# Side-chain replacements in a nanobody against an archaeal HxlR-type protein

The starting design is a 125-residue nanobody modelled against an HTH hxlR-type domain-containing protein from a Thermoprotei archaeon. All structures and outcomes described here are computed, and none is measured. Numbering runs sequentially along each chain, without an antibody scheme.

Target: MKREFWRALRVAEPFTASYIYEILLEISKGPKRFVDLKEACPNEKTRSKRLKELLRKQLIKAVVLEDPFNRPRIFYVLTEKGDRVLSALRKLREVCVEKG

Starting design: QVQLVESGGGSVQAGGSLRLSCAASGSVSSIAYMGWFRQAPGKEREGVAALYVGDGETYYADSVKGRFTVSLDNAKNTVYLQMNSLKPEDTALYYCAARTIYLDYSGDVIPEYYWGQGTQVTVSA

Structure prediction before any mutation:
């Protein structure tokens, strides 16, 4: 029983890894460039790693848009799956903050 | 919906300076880029200067680099264009522009463009 509970928590670990919630929350506010996520995840190496994980899990997707001088820029956007995962993480966080 | 209101245009002798202002209102949180375009009589509208709101990265046309400076006051949602060392070739109608970027219901990323009515800059020899 306790081992099943802890295994369930570990299955959720990819979605509860450090900075995942903060990154998803920022992207949910609209399309974001890598630089826009600095406050959510300040370390660029970690930020890059988390974005790759989110892309691989299809929680976000990358879209190319031209800047005002026609140079390509990558924006990250939330997928439907990403939105559902964010909603679940938000509910989990609210329960954990609300004691008892 | 974004509304843009420009000010600061006018006439100046070559070598002079002007500062344009553009205040944004409405759904300003969705603005990704703000900037300035210009159009001289008989010519196509061209980009002059712009900035990315997220980090303040700036973009300049080659013809204005070193002379013009674009900046943003986030608290006032106002973009400025400081124009120094003006030349007769800078004479044009200057437009403030904003580009919003959002995700639609189909999952497509949609840019939208908003324009001010323009402010005239005239540089005499």
């Amino acid at each position: 029983m306790k081992r099943e509970f802890w295994r369930a928590l570990r299955v959720a670990e990819p979605f509860t890894a450090s900075y995942i919630y903060e990154i998803l929350l920022e992207i949910s506010k609209g399309p974001k460039r890598f630089v826009d996520l600095k406050e959510a995840c300040p370390n660029e190496k970690t930020r890059s790693k988390r974005l790759k994980e989110l892309l691989r899990k299809q929680l976000i997707k990358a879209v190319v848009l031209e800047d005002p001088f026609n140079r390509p820029r990558i924006f990250y956007v939330l997928t439907e799956k990403g939105d559902r995962v964010l909603s679940a993480l938000r509910k989990l966080r609210e329960v954990c903050v609300e004691k008892g | 919906q974004v509304q843009l209101v420009e000010s600061g245009g006018g006439s100046v002798q070559a070598g002079g300076s002007l500062r344009l202002s553009c205040a944004a209102s409405g759904s300003v949180s969705s603005i990704a880029y703000m900037g300035w375009f210009r159009q001289a009589p008989g010519k196509e509208r061209e980009g002059v200067a712009a900035l990315y709101v997220g980090d303040g990265e700036t973009y300049y046309a080659d013809s204005v680099k070193g002379r013009f400076t674009v900046s943003l006051d986030n608290a006032k949602n106002t973009v400025y264009l400081q124009m120094n060392s003006l030349k007769p070739e800078d004479t044009a109608l200057y437009y403030c522009a904003a580009r919003t970027i959002y995700l639609d219901y189909s999952g497509d990323v949609i840019p939208e463009y908003y324009w001010g009515q323009g402010t005239q800059v005239t540089v005499s020899a």

The binder's CDR3 lies across the target's strands at K61, V63, L65, F75 and V77. CDR2 reaches target R33, D36 and R73, and joins CDR1 against the turn at D67, P68 and F69. Each variant is built on and compared with the working design, the best so far.

## Variant 1

Y52->R/Y59->W alters CDR2, where Y52 contacts target R33, D36 and F75, hydrogen-bonding to D36, and Y59 meets D67 and F69. The calculation strongly disfavors the pair. No reliable binding arrangement emerges, so the cause is uncertain, though arginine beside target R33 could be repelled.

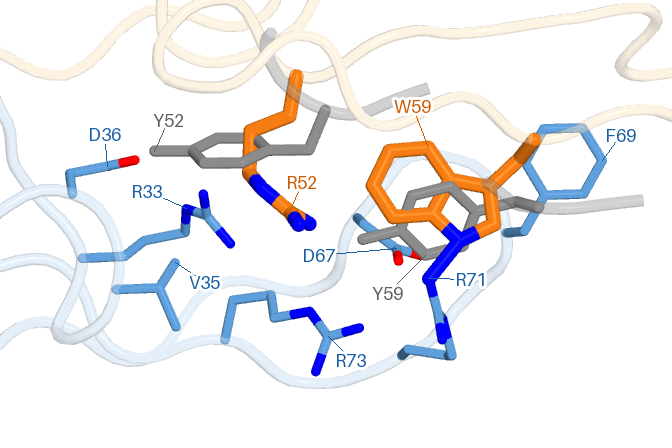
Y52->R/Y59->W near target R33, D36, D67 and F69, with old side chains gray, new ones orange and target residues blue. Throughout, dashed lines are the polar contacts of just the one model drawn; only those that persist from model to model count as bonds in the text.

## Variant 2

In Y33->H/Y102->K/V109->D, the original Y33 rests against target D67 and P68, Y102 grazes P31, and V109 covers V63, L65 and V77. Binding is predicted to diminish sharply, and the binder cannot be placed with confidence. Putting aspartate on a hydrophobic patch is one plausible cost.

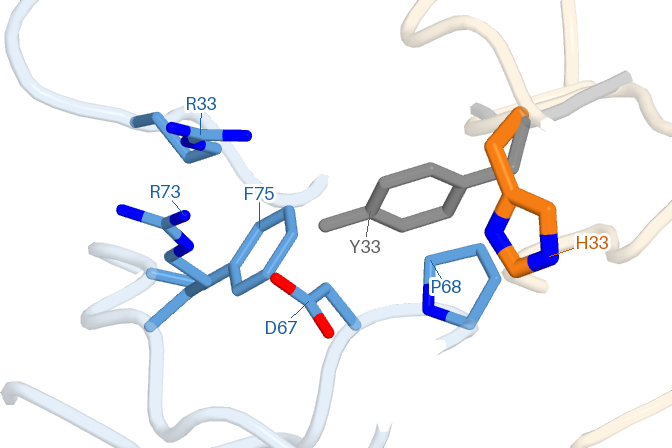
Y33->H, overlaid on the earlier pose, near target D67, P68 and F75.

## Variant 3

P111->K replaces a CDR3 proline with no consistent target contact. The calculation is indifferent. The lysine only brushes target L65, apparently adding little, and proline stays.

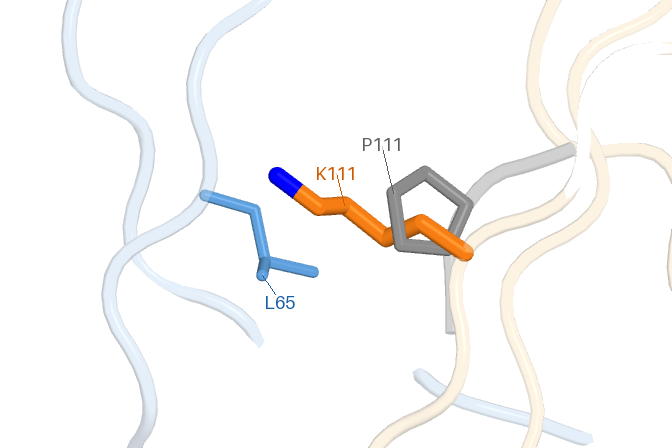
P111->K beside target L65.

## Variant 4

Y33->E/L103->R changes the tyrosine at target D67 and P68 and the leucine on V77. This is expected to hurt badly, and no dependable complex results. Glutamate beside D67 may be repelled, while arginine is a poor match for valine.

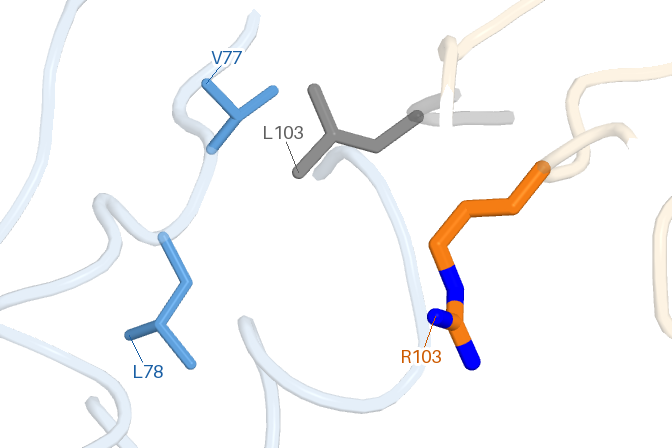
L103->R, overlaid on the earlier pose, near target V77 and L78.

## Variant 5

Y102->V removes a CDR3 ring that skims target P31. Predicted binding is essentially unchanged. Valine makes no lasting contact, suggesting a peripheral position, and is not adopted.

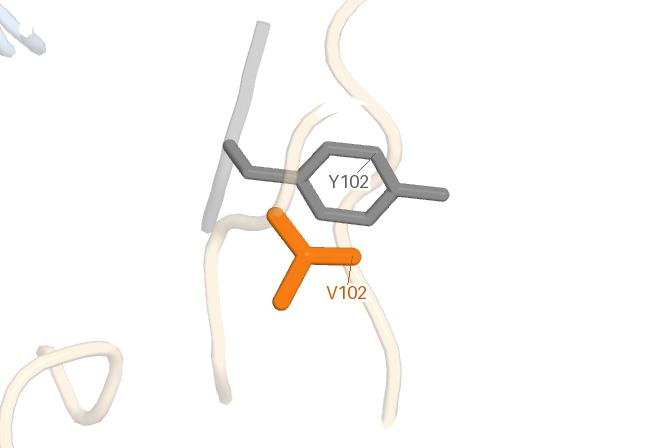
Y102->V, with the old binder overlaid on the new pose and no target residue close enough to draw.

## Variant 6

S29->K/R99->A replaces a CDR1 serine without stable contact and a CDR3 arginine hydrogen-bonded to the backbone of target E66. The calculation favors this variant, which becomes the working design. The new lysine lightly touches target S28 through P31, and alanine grazes L65. These faint contacts do not explain the gain.

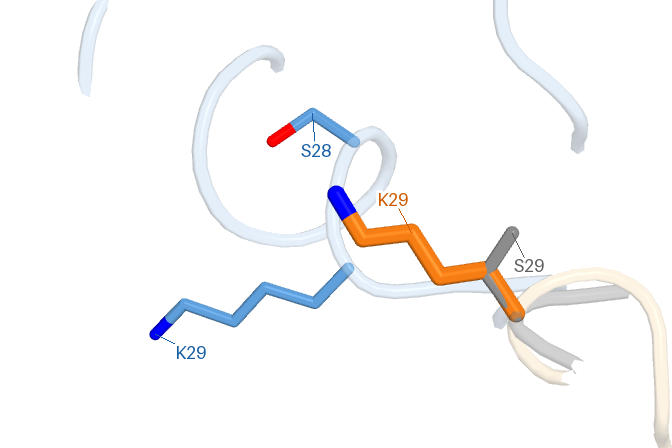
S29->K near target S28 and K29, with the old binder overlaid on the new pose.

## Variant 7

A99->L/I101->L/V109->A reshapes CDR3. A99 grazes target L65, I101 spans P31, V63, L65, F75 and V77, and V109 now meets K61 and V63. The set is expected neither to help nor to hurt, and is left behind. L99 reaches L65 and D67, L101 loses L65, and A109 retains V63, so the nonpolar gains and losses may cancel.

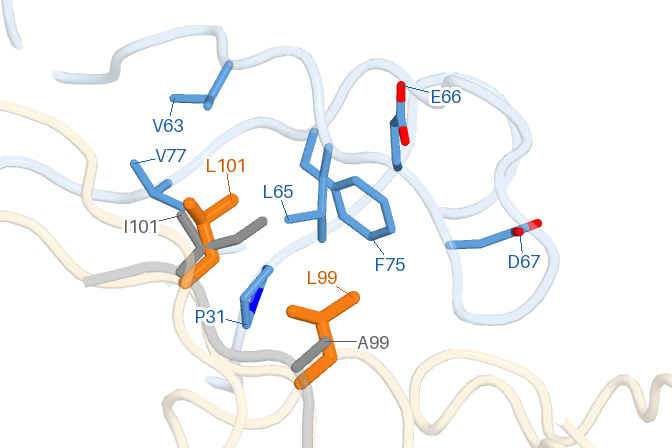
I101->L and A99->L among target P31, V63, L65, D67, F75 and V77.

## Variant 8

A32->G/G107->H involves the CDR1 alanine against target F75 and the CDR3 glycine whose backbone hydrogen-bonds to K61. The variant is heavily disfavored by the calculation and has no trustworthy placement. Losing the methyl group at F75 or crowding the loop near K61 could be responsible.

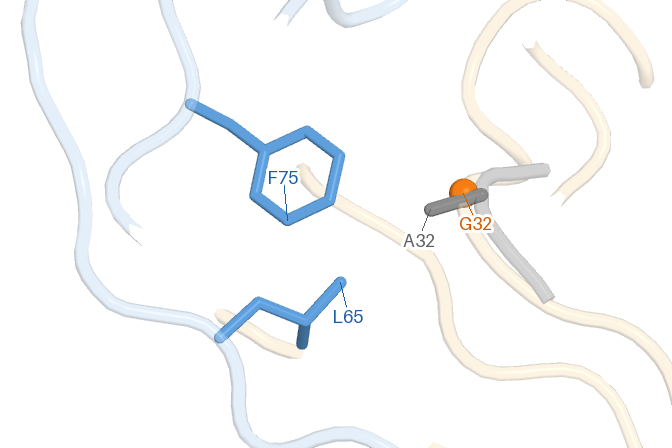
A32->G near target L65 and F75.

## Variant 9

G54->V adds a side chain at a CDR2 position with no persistent target contact. It is predicted to boost binding greatly and enters the working design. Valine nestles against target K32 and D36, probably filling empty space along the hydrocarbon portions of these charged residues.

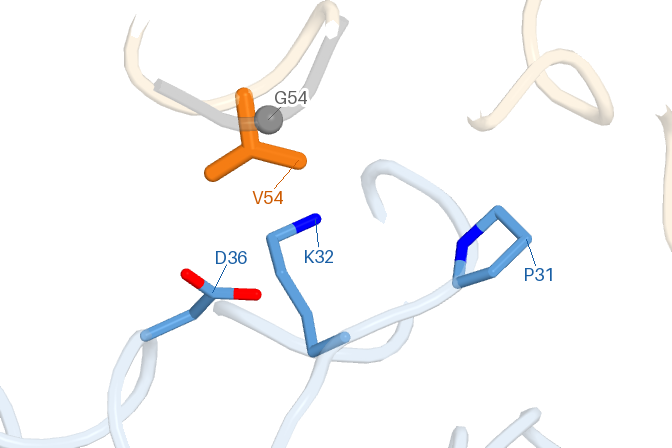
G54->V beside target P31, K32 and D36.

## Variant 10

In S30->N/G107->T/P111->K, S30 skims target P31, G107 bonds to K61, and P111 now contacts V63. The calculation shows no real preference, so the working design stands. N30 remains marginal, and T107 preserves the backbone bond, showing that glycine is not essential for it. K111 meets L65 and hydrogen-bonds to the V64 backbone, perhaps offsetting V109's loss of target K61 and V77.

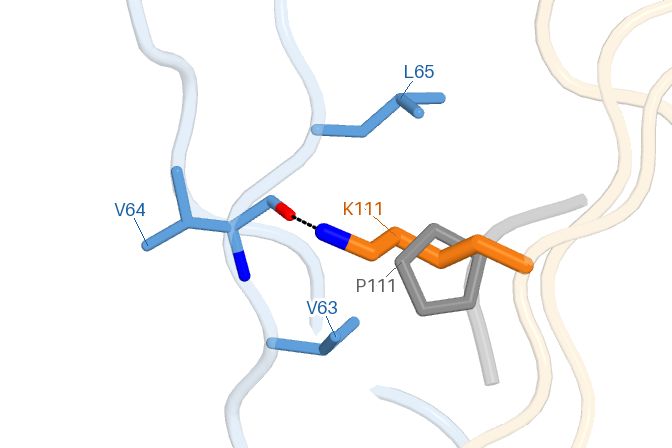
P111->K alongside target V63, V64 and L65.

## Variant 11

Y52->V/Y113->R replaces the tyrosine at target R33, D36 and F75 and a CDR3 tyrosine lying on L65. A large drop in binding is predicted. V52 keeps R33 and F75 but loses D36 and its hydrogen bond, while R113 leaves L65 and only grazes E66 and D67. Either loss could matter.

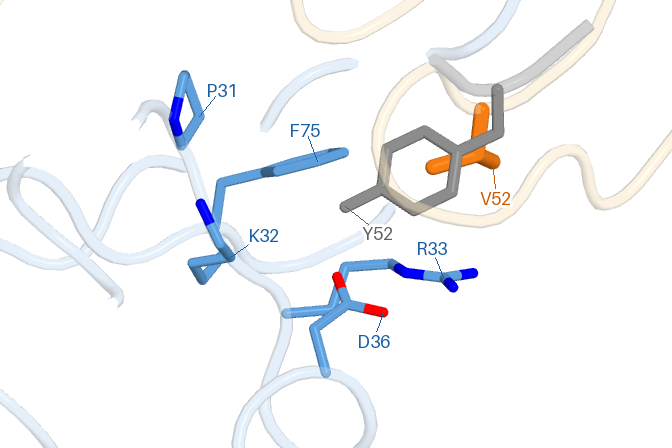
Y52->V near target R33, D36 and F75.

## Variant 12

V54->L/Y59->D/G107->L alters the contacts with target K32 and D36, the D67–F69 turn, and K61, respectively. The combination is expected to hurt considerably. L54 keeps its partners, but L107 loses the backbone bond. D59 retains F69 and forms a salt bridge with R71 while giving up D67 and P68. The new ion pair apparently cannot repay the combined losses.

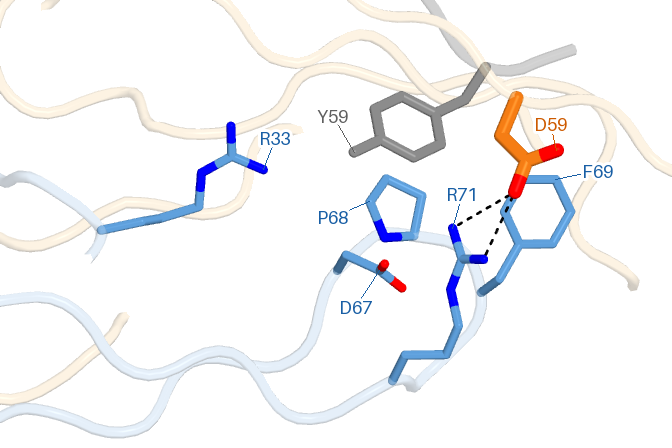
Y59->D near target D67, P68, F69 and R71.

## Variant 13

A99->R restores the starting residue where alanine brushes target L65. Predicted binding holds level, and alanine stays. Arginine lies against L65, as does binder P111, while Y113 loses that contact. This hints that the lysine supplied the gain in variant 6, although the background now differs.

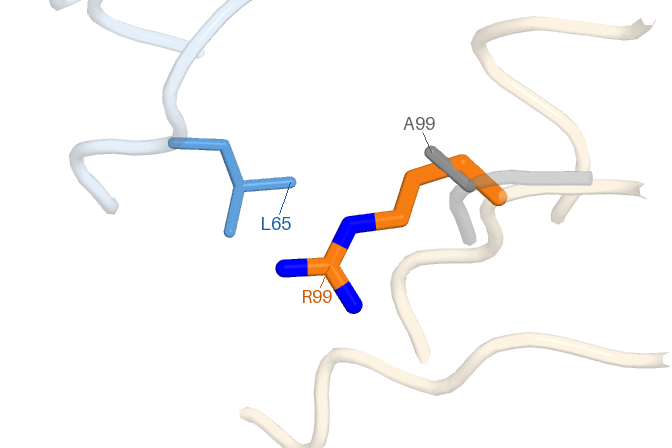
A99->R beside target L65.

## Variant 14

D55->I replaces a CDR2 aspartate that now forms a salt bridge with target R33 and sits near the like-charged D36. The calculation disfavors it by a wide margin. Isoleucine makes only glancing contact with both, suggesting that the salt bridge outweighs any repulsion from D36.

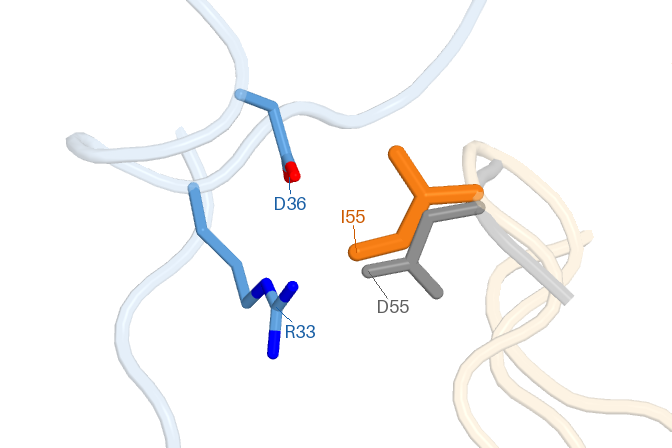
D55->I near target R33 and D36.

## Variant 15

In S30->N/V54->G/I101->L, S30 borders target P31, V54 meets K32 and D36, and I101 covers P31 and the hydrophobic strand surface. Binding is predicted to diminish steeply. N30 and L101 keep the same partners, whereas G54 loses its contacts. With variant 9, this points to the missing valine as the likely cause.

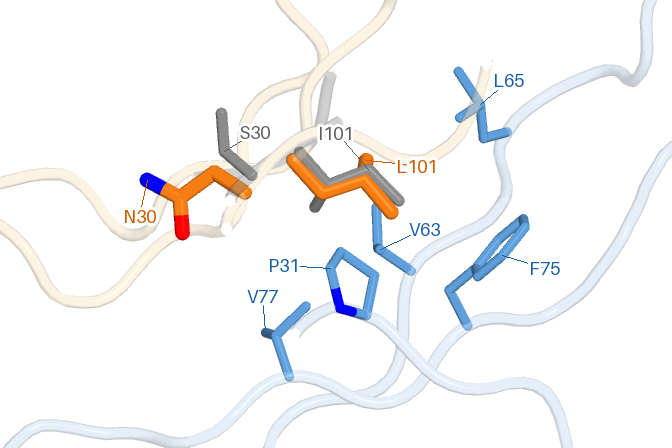
I101->L and S30->N near target P31, V63, L65, F75 and V77.

## Variant 16

A32->V/A99->R/Y105->S changes the alanines at target F75 and L65 and a CDR3 tyrosine with no regular contact. These replacements are expected to help, and all join the working design. V32 reaches P31 as well as F75, R99 lies against L65, and S105 remains uninvolved. Since A99->R alone was neutral, fuller packing by valine is a plausible explanation, though the serine may contribute.

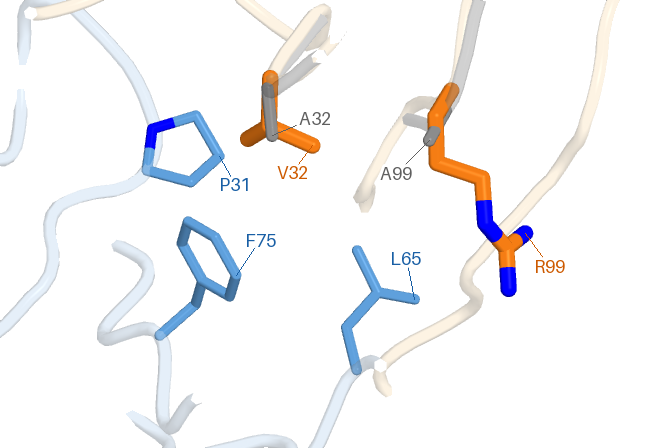
A32->V and A99->R near target P31, L65 and F75.

## Variant 17

In Y33->W/Y52->G/D108->E, Y33 contacts target D67, P68 and F75, Y52 hydrogen-bonds to R33 and D36 beside F75, and D108 skims K61. The calculation strongly disfavors the result. W33 extends to L65, E66 and R73, and E108 stays marginal, but G52 loses the tyrosine's contacts. That loss probably dominates, leaving tryptophan's own effect unresolved.

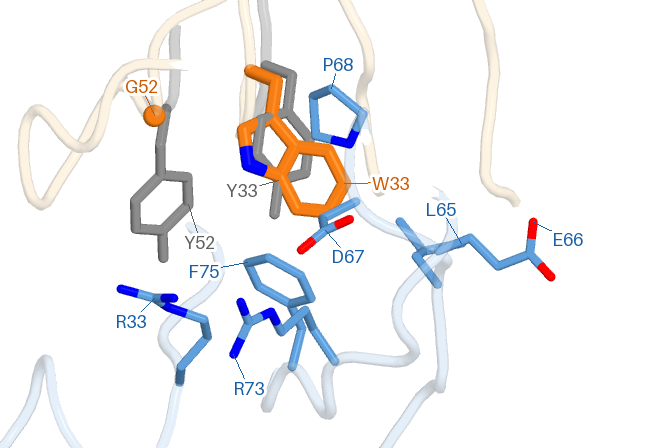
Y33->W and Y52->G among target R33, L65, D67, P68, R73 and F75.

## Variant 18

V32->F/V54->K/Y59->L replaces the residues against target P31 and F75, K32 and D36, and the D67–F69 turn, respectively. The variant is expected to hurt substantially. F32 keeps its partners, K54 loses D36, and L59 loses P68. Binder I101 also parts from L65 and F75, possibly displaced by the larger ring, and K54 may be repelled by target K32.

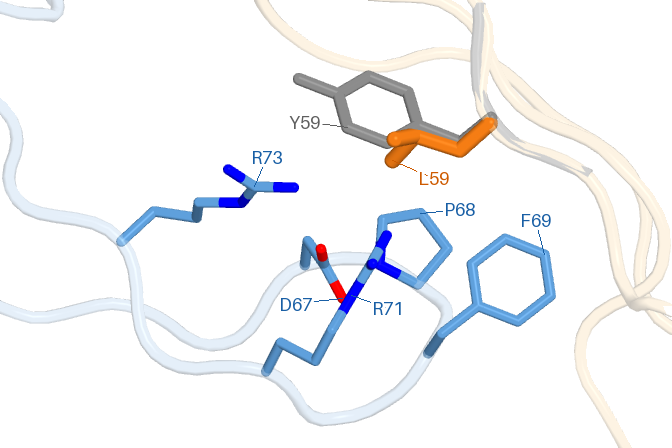
Y59->L near target D67, P68 and F69, with the old binder overlaid on the new pose.

## Final design

The best design overall is variant 16, carrying S29->K/A32->V/G54->V/Y105->S, with R99 restored. Its interface is modelled with confidence, and the calculation strongly favors it over the start.

Final design: QVQLVESGGGSVQAGGSLRLSCAASGSVKSIVYMGWFRQAPGKEREGVAALYVVDGETYYADSVKGRFTVSLDNAKNTVYLQMNSLKPEDTALYYCAARTIYLDSSGDVIPEYYWGQGTQVTVSA

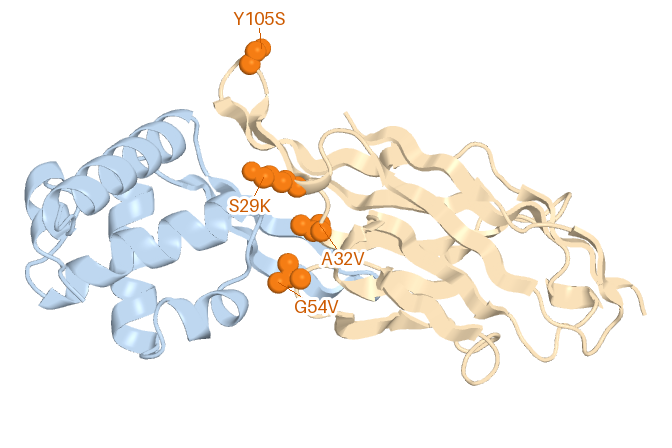
The final complex, with the target pale blue, the binder pale orange and side chains differing from the start as orange spheres.

## What the predictions favor

The clearest preferences lie in CDR2, where single replacements support a compact valine at binder position 54, against target K32 and D36, and aspartate at 55, paired with target R33. Tyrosines at binder positions 33, 52 and 59 appear to suit the target's D67–F69 turn, R33, D36 and F75. Every variant replacing one is strongly disfavored, though always with other replacements present.

Target P31, V63, L65, F75 and V77 appear to call for aliphatic partners, supplied by binder V32, I101, L103 and V109. Binder position 107 keeps its backbone bond to target K61 as glycine or threonine. Lysine at binder position 29 accompanies a predicted gain, while positions 99, 102 and 111 tolerate the alternatives tested alone.

The predictions argue against stripping the side chain from 54 or the charge from 55. Less directly, they discourage charges on the hydrophobic strand surface, small residues at 52, and bulky ones at 32 or 107.